An isoleucine on one strand of the target, a TusA-related sulfurtransferase from Bacillota, is the hub of this binding site: framework and loop residues of a 120-residue nanobody gather around it. All structures and outcomes here are computed, and mutations are judged by a score for the predicted interface, not by experiment.

Target: MKTVDCLGDMCPIPIIKTRKALKKTEPGETIKVITDHSCVLEAIKSNFKKCNITHEEVINGIWEISITKN

Starting nanobody: DVQLVESGGGLVQPGGSLRLSCAASGDTSGIRYNGWYRQAPGKQRELVATIDHVGRLRYADSVKGRFTISRDNAKNTVYLQMNSLRPEDTAVYYCNALEIREYSPPRLYWGQGTLVTVSS

Here is the predicted structure of the unmutated complex.
């Protein structure tokens, strides 16, 4: 499982990092994106509509976004 | 694994100051985020202050200008300087650390807490 560290990154940096990680990801595999910027969830949903996307707040202000490649 | 131990809590009068310490031990190489949180009796735990691995800071609105988070990497210790304390700052204060490594799930570590009481 790949974890993408996007703490402190503003859009579009998290999208760039996520796309790079997904290129190396097998179908059916899940990657995790860690962010403290609230805009990132919607940006990931918009940019990776073909992926299955869920999220969870790990601690106040930090989100873990799980992306499964189809 | 990482262990966190808070210290520096106590009883203080309104307007006073305290400095909390959060000492980390174990393998701290993967820690990317440190935070201070607090929980008053009957309330939910709330964010107080955070510092990330590049030194970026964040504060709850209720503590801005009064509290300062800092880190000493040589001592693996995170501090919370609390000035101009008010009775509403009374709570158990917890530190935490978020571990991020490329090929494992993120892990969140918590200390056991230190009590701060602000009362005349």
């Amino acid at each position: 499982m790949k974890t993408v560290d996007c703490l402190g990154d503003m859009c579009p940096i998290p999208i760039i990092k996520t796309r790079k990680a997904l290129k190396k990801t097998e179908p059916g595999e899940t990657i995790k994106v860690i962010t403290d910027h609230s805009c990132v969830l919607e940006a990931i949903k918009s940019n990776f509509k073909k992926c299955n996307i869920t999220h969870e707040e790990v601690i106040n202000g930090i989100w873990e976004i799980s992306i499964t490649k189809n | 694994d990482v262990q966190l131990v808070e210290s520096g809590g106590g009883l203080v009068q309104p307007g006073g100051s305290l400095r909390l310490s959060c000492a980390a031990s174990g393998d701290t190489s993967g820690i990317r985020y440190n935070g201070w949180y607090r929980q008053a009796p009957g309330k939910q735990r709330e964010l107080v202050a955070t510092i990330d691995h590049v030194g970026r800071l964040r504060y709850a609105d209720s503590v801005k200008g009064r509290f300062t988070i800092s880190r000493d990497n040589a001592k693996n210790t995170v501090y919370l300087q609390m000035n101009s304390l008010r009775p509403e700052d009374t709570a158990v204060y917890y530190c935490n650390a978020l571990e991020i490594r490329e090929y494992s799930p993120p892990r969140l570590y918590w200390g056991q807490g230190t009590l701060v009481t602000v009362s005349s």

Residues are numbered sequentially along each chain, not by an antibody scheme. The hub is target Ile59, which meets nanobody Tyr33, Tyr37, Leu108 and Trp110. Nearby, CDR3 covers target Leu7, Ile34 and Ile62 and reaches the N-terminal strand. Each step mutates the working design, the best nanobody so far.

## Step 1: Leu98Thr

Leu98, in CDR3, packs against target Ile62. With threonine here, predicted affinity is far lower, and no reliable binding arrangement emerges. A shorter, more polar side chain probably serves this greasy patch poorly. Leucine stays.

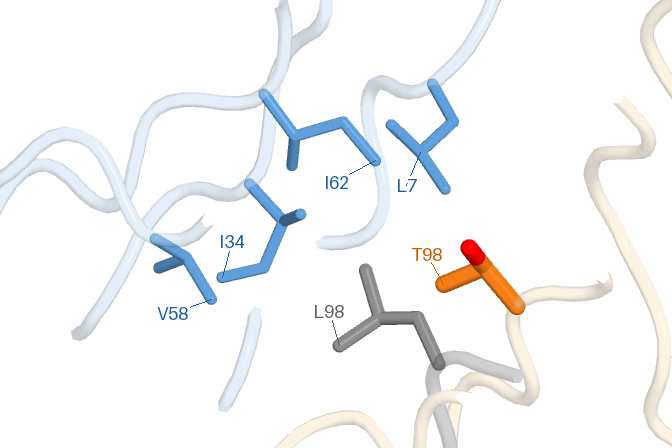
Leu98Thr near target Ile34 and Ile62, with the old side chain gray, the new one orange and target residues blue. Throughout, dashed lines are the polar contacts of just the one model drawn; the description keeps to bonds found in a majority of the models.

## Step 2: Tyr103Phe

Tyr103 of CDR3 only grazes target Met1. Phenylalanine is predicted to be tolerated, with no real gain. Its contact is just as faint, suggesting that the hydroxyl contributes little. The working design is unchanged.

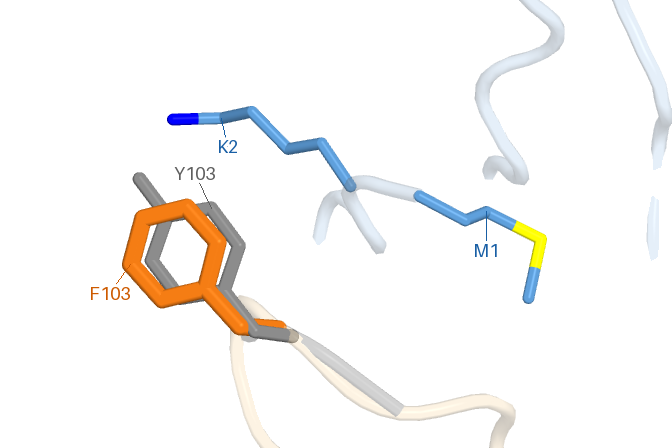
Tyr103Phe beside target Met1 and Lys2.

## Step 3: Pro106Arg

Pro106, also in CDR3, rests on target Ile34 and Glu64. The arginine variant ranks higher and becomes the working design. Arg106 keeps those contacts, adds Val58, and forms salt bridges with Glu56 and Glu64. Its long stem and positive tip seem well matched to nonpolar residues bordered by acids. Elsewhere, nanobody Pro105 settles on target Met1, and nanobody Arg56 hydrogen-bonds to the Leu7 backbone.

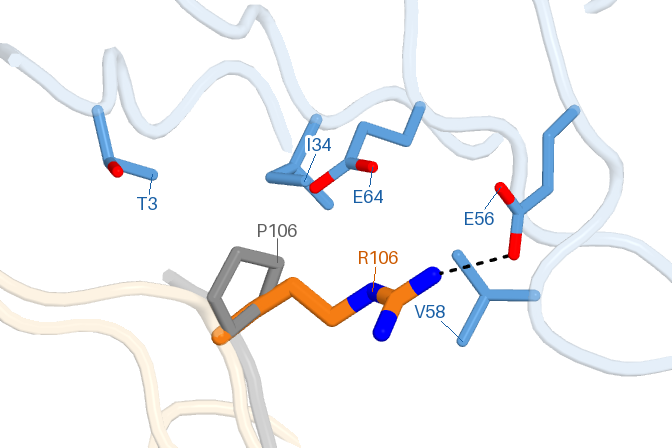
Pro106Arg with target Ile34, Glu56, Val58 and Glu64.

## Step 4: Leu108Gly

CDR3 residue Leu108 lies against target Ile59. Replacing it with glycine is predicted to be severely damaging. Gly108 makes no lasting contact, and the Arg56 bond to target Leu7 disappears. Removing the side chain likely uncovers part of Ile59 and may loosen the loop. Leucine is retained.

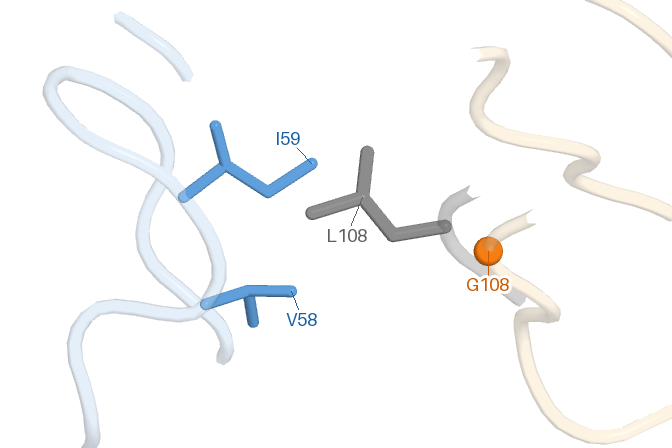
Leu108Gly next to target Val58 and Ile59.

## Step 5: Leu98Phe

Phenylalanine now replaces the leucine that meets target Ile62. The variant is markedly inferior by the score and is discarded. Phe98 actually touches more of the target, reaching Ile34 and Val58 as well as Ile62, but Arg106 loses Ile34 and Arg56 loses its bond to Leu7. The ring may crowd its neighbours; extra contacts need not mean a better fit.

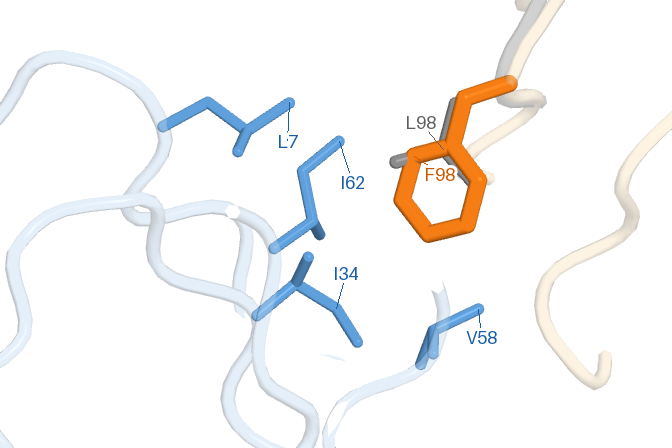
Leu98Phe among target Leu7, Ile34, Val58 and Ile62.

## Step 6: Arg32Trp

In CDR1, Arg32 forms a salt bridge with target Asp5. Tryptophan ranks far lower, so arginine remains. The variant cannot be placed on the target with confidence. A bulky neutral ring cannot pair with the acid's charge, though size and lost charge could each be responsible.

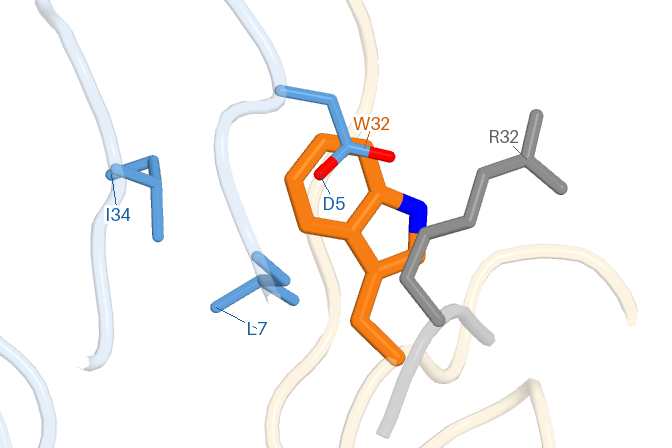
Arg32Trp with target Asp5, Leu7 and Ile34.

## Step 7: Arg106Val

Arg106 spans target Ile34 and Val58 and pairs with Glu56 and Glu64. Predicted affinity is lower with valine, which is not adopted. Val106 touches only Ile34. Nanobody Tyr33 gains packing on Ile59 while Arg56 loses its Leu7 bond, but the likeliest cause is the loss of reach and charge at 106.

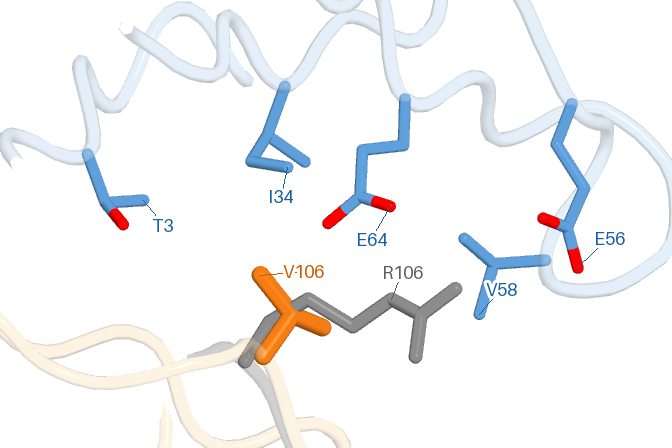
Arg106Val facing target Ile34, Glu56, Val58 and Glu64.

## Step 8: Arg101Lys

Arg101 in CDR3 barely brushes target Thr3. Lysine leaves the ranking essentially level, and the working design stands. The new residue is equally peripheral and keeps the positive charge, so there is probably little for the target to distinguish.

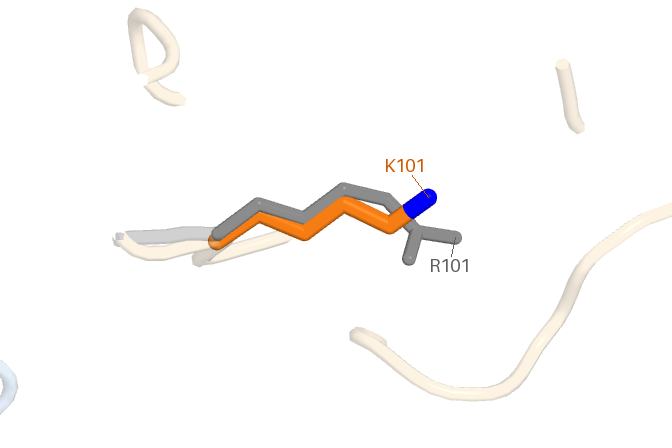
Arg101Lys, with no target residue close enough to be drawn.

## Step 9: Ser104Glu

The backbone of CDR3 residue Ser104 hydrogen-bonds to target Thr3. Glutamate is predicted to be neutral and is not carried forward. The bond survives, as suits an interaction made by the main chain. Arg56 again loses its Leu7 bond, here without penalty, so that loss is a weak explanation for earlier declines.

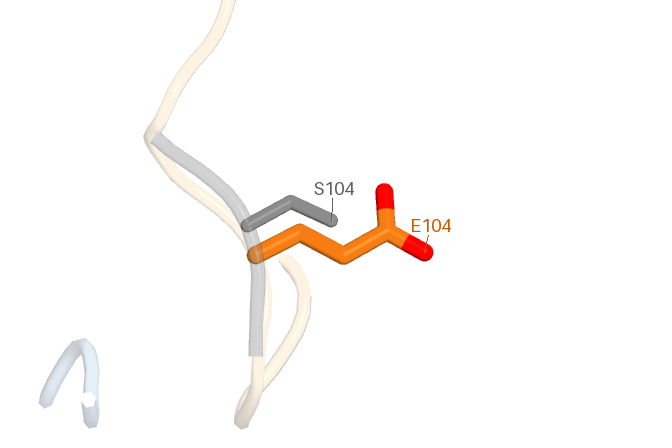
Ser104Glu, which has no target residue within drawing range.

## Step 10: Arg106His

Histidine takes the place of the arginine that pairs with target Glu56 and Glu64. By the score it is greatly inferior, and Arg106 is kept. His106 packs on Val58 and Glu64 and hydrogen-bonds to the latter, but lacks the salt bridges and the Ile34 contact. A shorter, mostly uncharged ring appears to be a poor substitute, although the contacts do not explain why it costs more than valine.

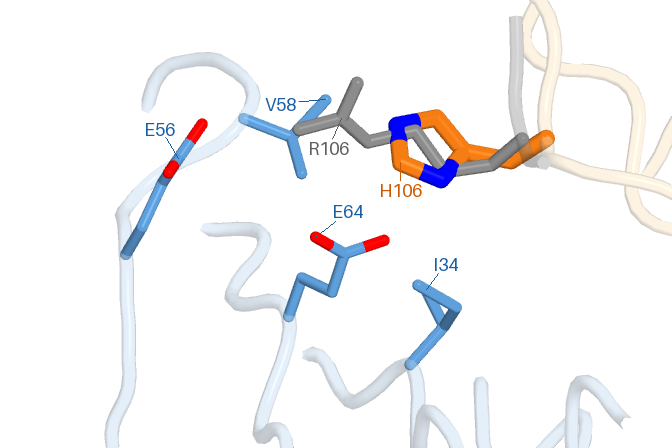
Arg106His with target Ile34, Glu56, Val58 and Glu64.

## Step 11: Glu102Tyr

Glu102 of CDR3 packs against target Lys2, forms a salt bridge with it, and shares a main-chain hydrogen bond with Thr3. With tyrosine, predicted affinity is much higher, and this becomes the working design.

Tyr102 gives up the salt bridge but keeps the packing and the backbone bond. An aromatic ring lying against lysine's hydrocarbon stem may be worth more than an ion pair that competes with water. Elsewhere, Tyr33 gains packing on target Ile59, Leu108 loses it, and Arg56 lets go of Leu7 and Gly8. These shifts do not account for so large a gain.

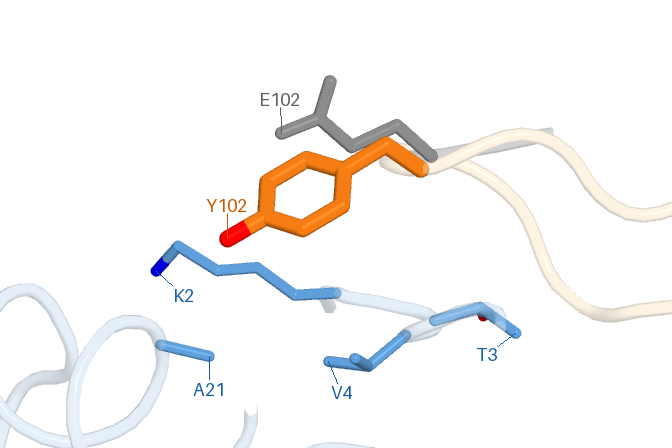
Glu102Tyr beside target Lys2, Thr3, Val4 and Ala21.

## Step 12: Leu98Ile

Leu98, still against target Ile62, is exchanged for its isomer. The two rank about equally, and leucine stays. Ile98 preserves the contact, while Arg56 returns to target Gly8. Matching size and hydrophobicity seem to matter more here than where the chain branches.

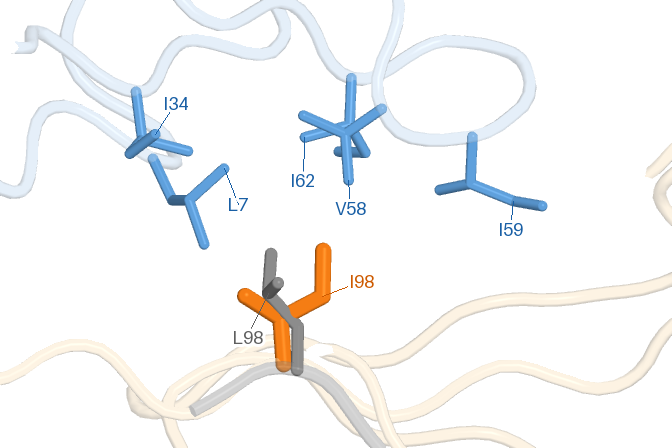
Leu98Ile with target Ile34, Val58, Ile59 and Ile62.

## Step 13: Leu98Ser

Serine is substituted for the same leucine at target Ile62. The mutation is predicted to be highly damaging and is dropped. As with threonine, no dependable complex is modelled. Taken together, the variants suggest a space suited to a medium aliphatic side chain, with small polar groups and a large ring both disfavoured.

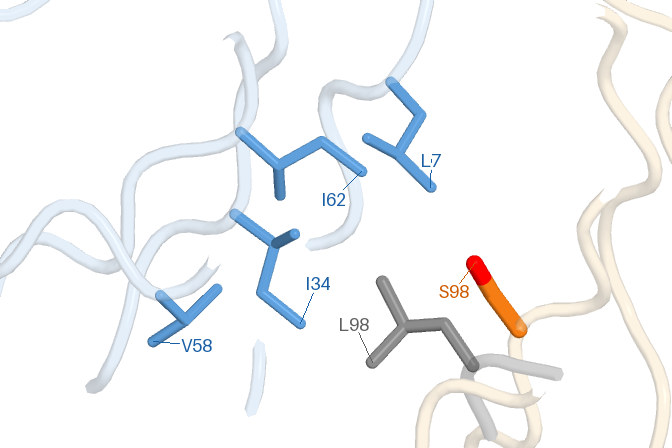
Leu98Ser near target Leu7, Ile34, Val58 and Ile62.

## Step 14: Asn96Asp

Asn96, at the base of CDR3, has only glancing contact with target Ile59. Aspartate makes no appreciable difference to predicted affinity, so asparagine remains. Asp96 is similarly marginal, which may be why its charge is tolerated. Meanwhile Arg56 packs on target Gly8 and bonds to its backbone, and Tyr33 loses packing on Ile59.

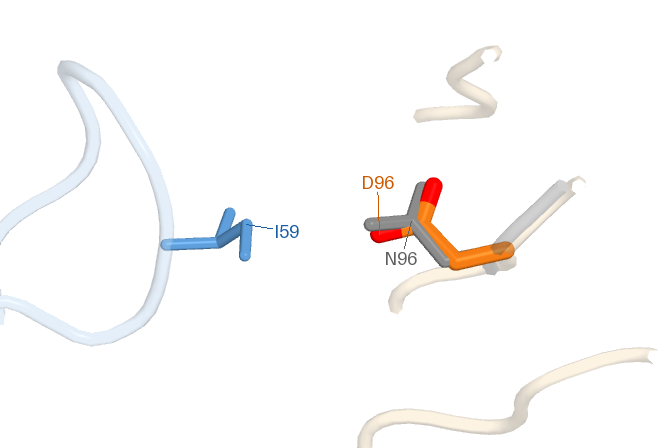
Asn96Asp next to target Ile59.

## Step 15: Ile100Val

Ile100 in CDR3 sits against target Asp5, Leu7 and Ile34. The valine variant ranks lower and is set aside. One carbon smaller, Val100 keeps Asp5 and Ile34 but no longer reaches Leu7. Arg56 and Tyr33 shift just as in the neutral preceding step, which points to the missing Leu7 contact as the probable cost.

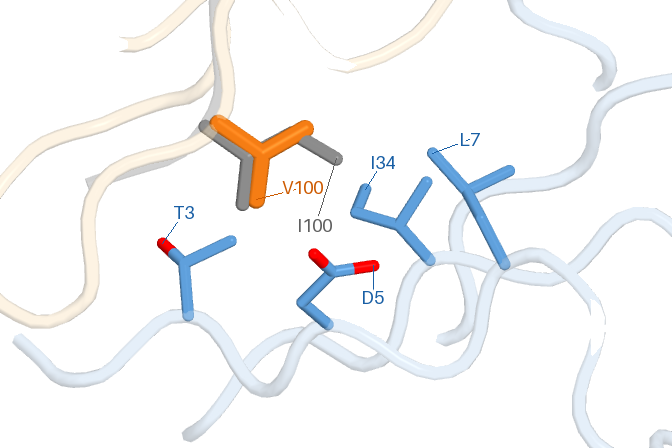
Ile100Val among target Thr3, Asp5, Leu7 and Ile34.

## Step 16: Asp52Asn

In CDR2, Asp52 lies close to another negative charge, target Asp36. Asparagine is predicted to be advantageous and enters the working design. Asn52 hydrogen-bonds to Asp36, plausibly turning repulsion into attraction with almost no change of shape. The gain comes even though Leu98 no longer packs on target Ile62, hinting that this leucine may also serve by supporting its own loop.

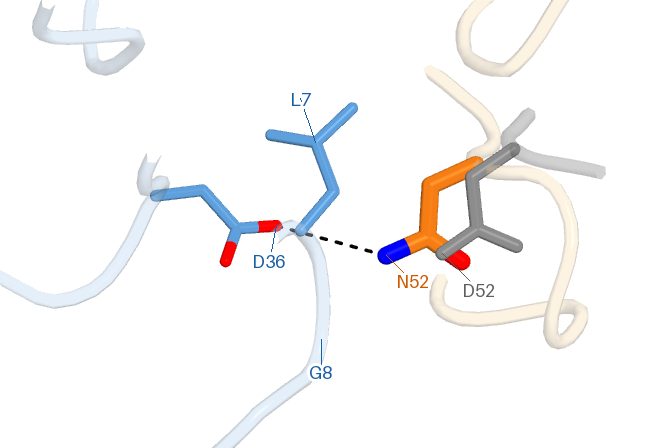
Asp52Asn with target Leu7, Gly8 and Asp36.

## The resulting nanobody

The best design carries Asp52Asn, Glu102Tyr and Pro106Arg. It ranks far above the start, and its interface is predicted with confidence.

Final nanobody: DVQLVESGGGLVQPGGSLRLSCAASGDTSGIRYNGWYRQAPGKQRELVATINHVGRLRYADSVKGRFTISRDNAKNTVYLQMNSLRPEDTAVYYCNALEIRYYSPRRLYWGQGTLVTVSS

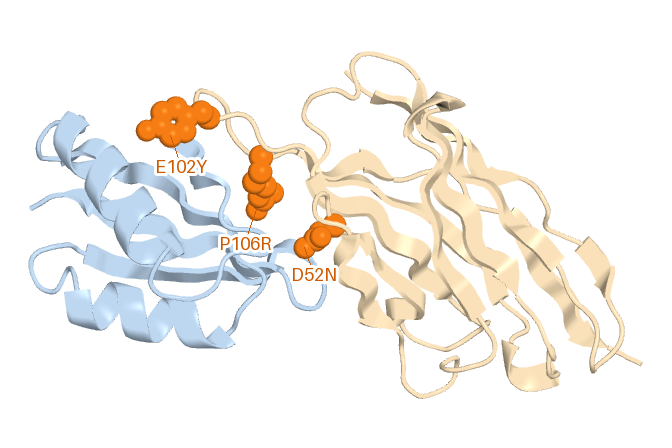
The final complex, with the target pale blue, the nanobody pale orange and side chains that differ from the start as orange spheres.

## What the target wants

The predictions favor nonpolar cover over target Ile59 and Ile62. In the final model, nanobody Tyr33, Tyr37, Leu108 and Trp110 supply it, though only 108 was varied. They also favor leucine or isoleucine at nanobody position 98, and isoleucine at 100 to reach target Leu7 and Ile34.

Around this core, the preferred nanobody residues are arginine at 32 for target Asp5, arginine at 106 for Glu56 and Glu64, neutral asparagine at 52 for Asp36, and tyrosine at 102 against Lys2, with backbone bonds from 102 and 104 to Thr3. Positions 96, 101, 103 and 104 tolerate the substitutions tried.

The predictions argue against shrinking the side chains at 98, 100 or 108, placing a bulky ring at 98, trading the arginines at 32 and 106 for uncharged residues, or leaving an acid opposite target Asp36.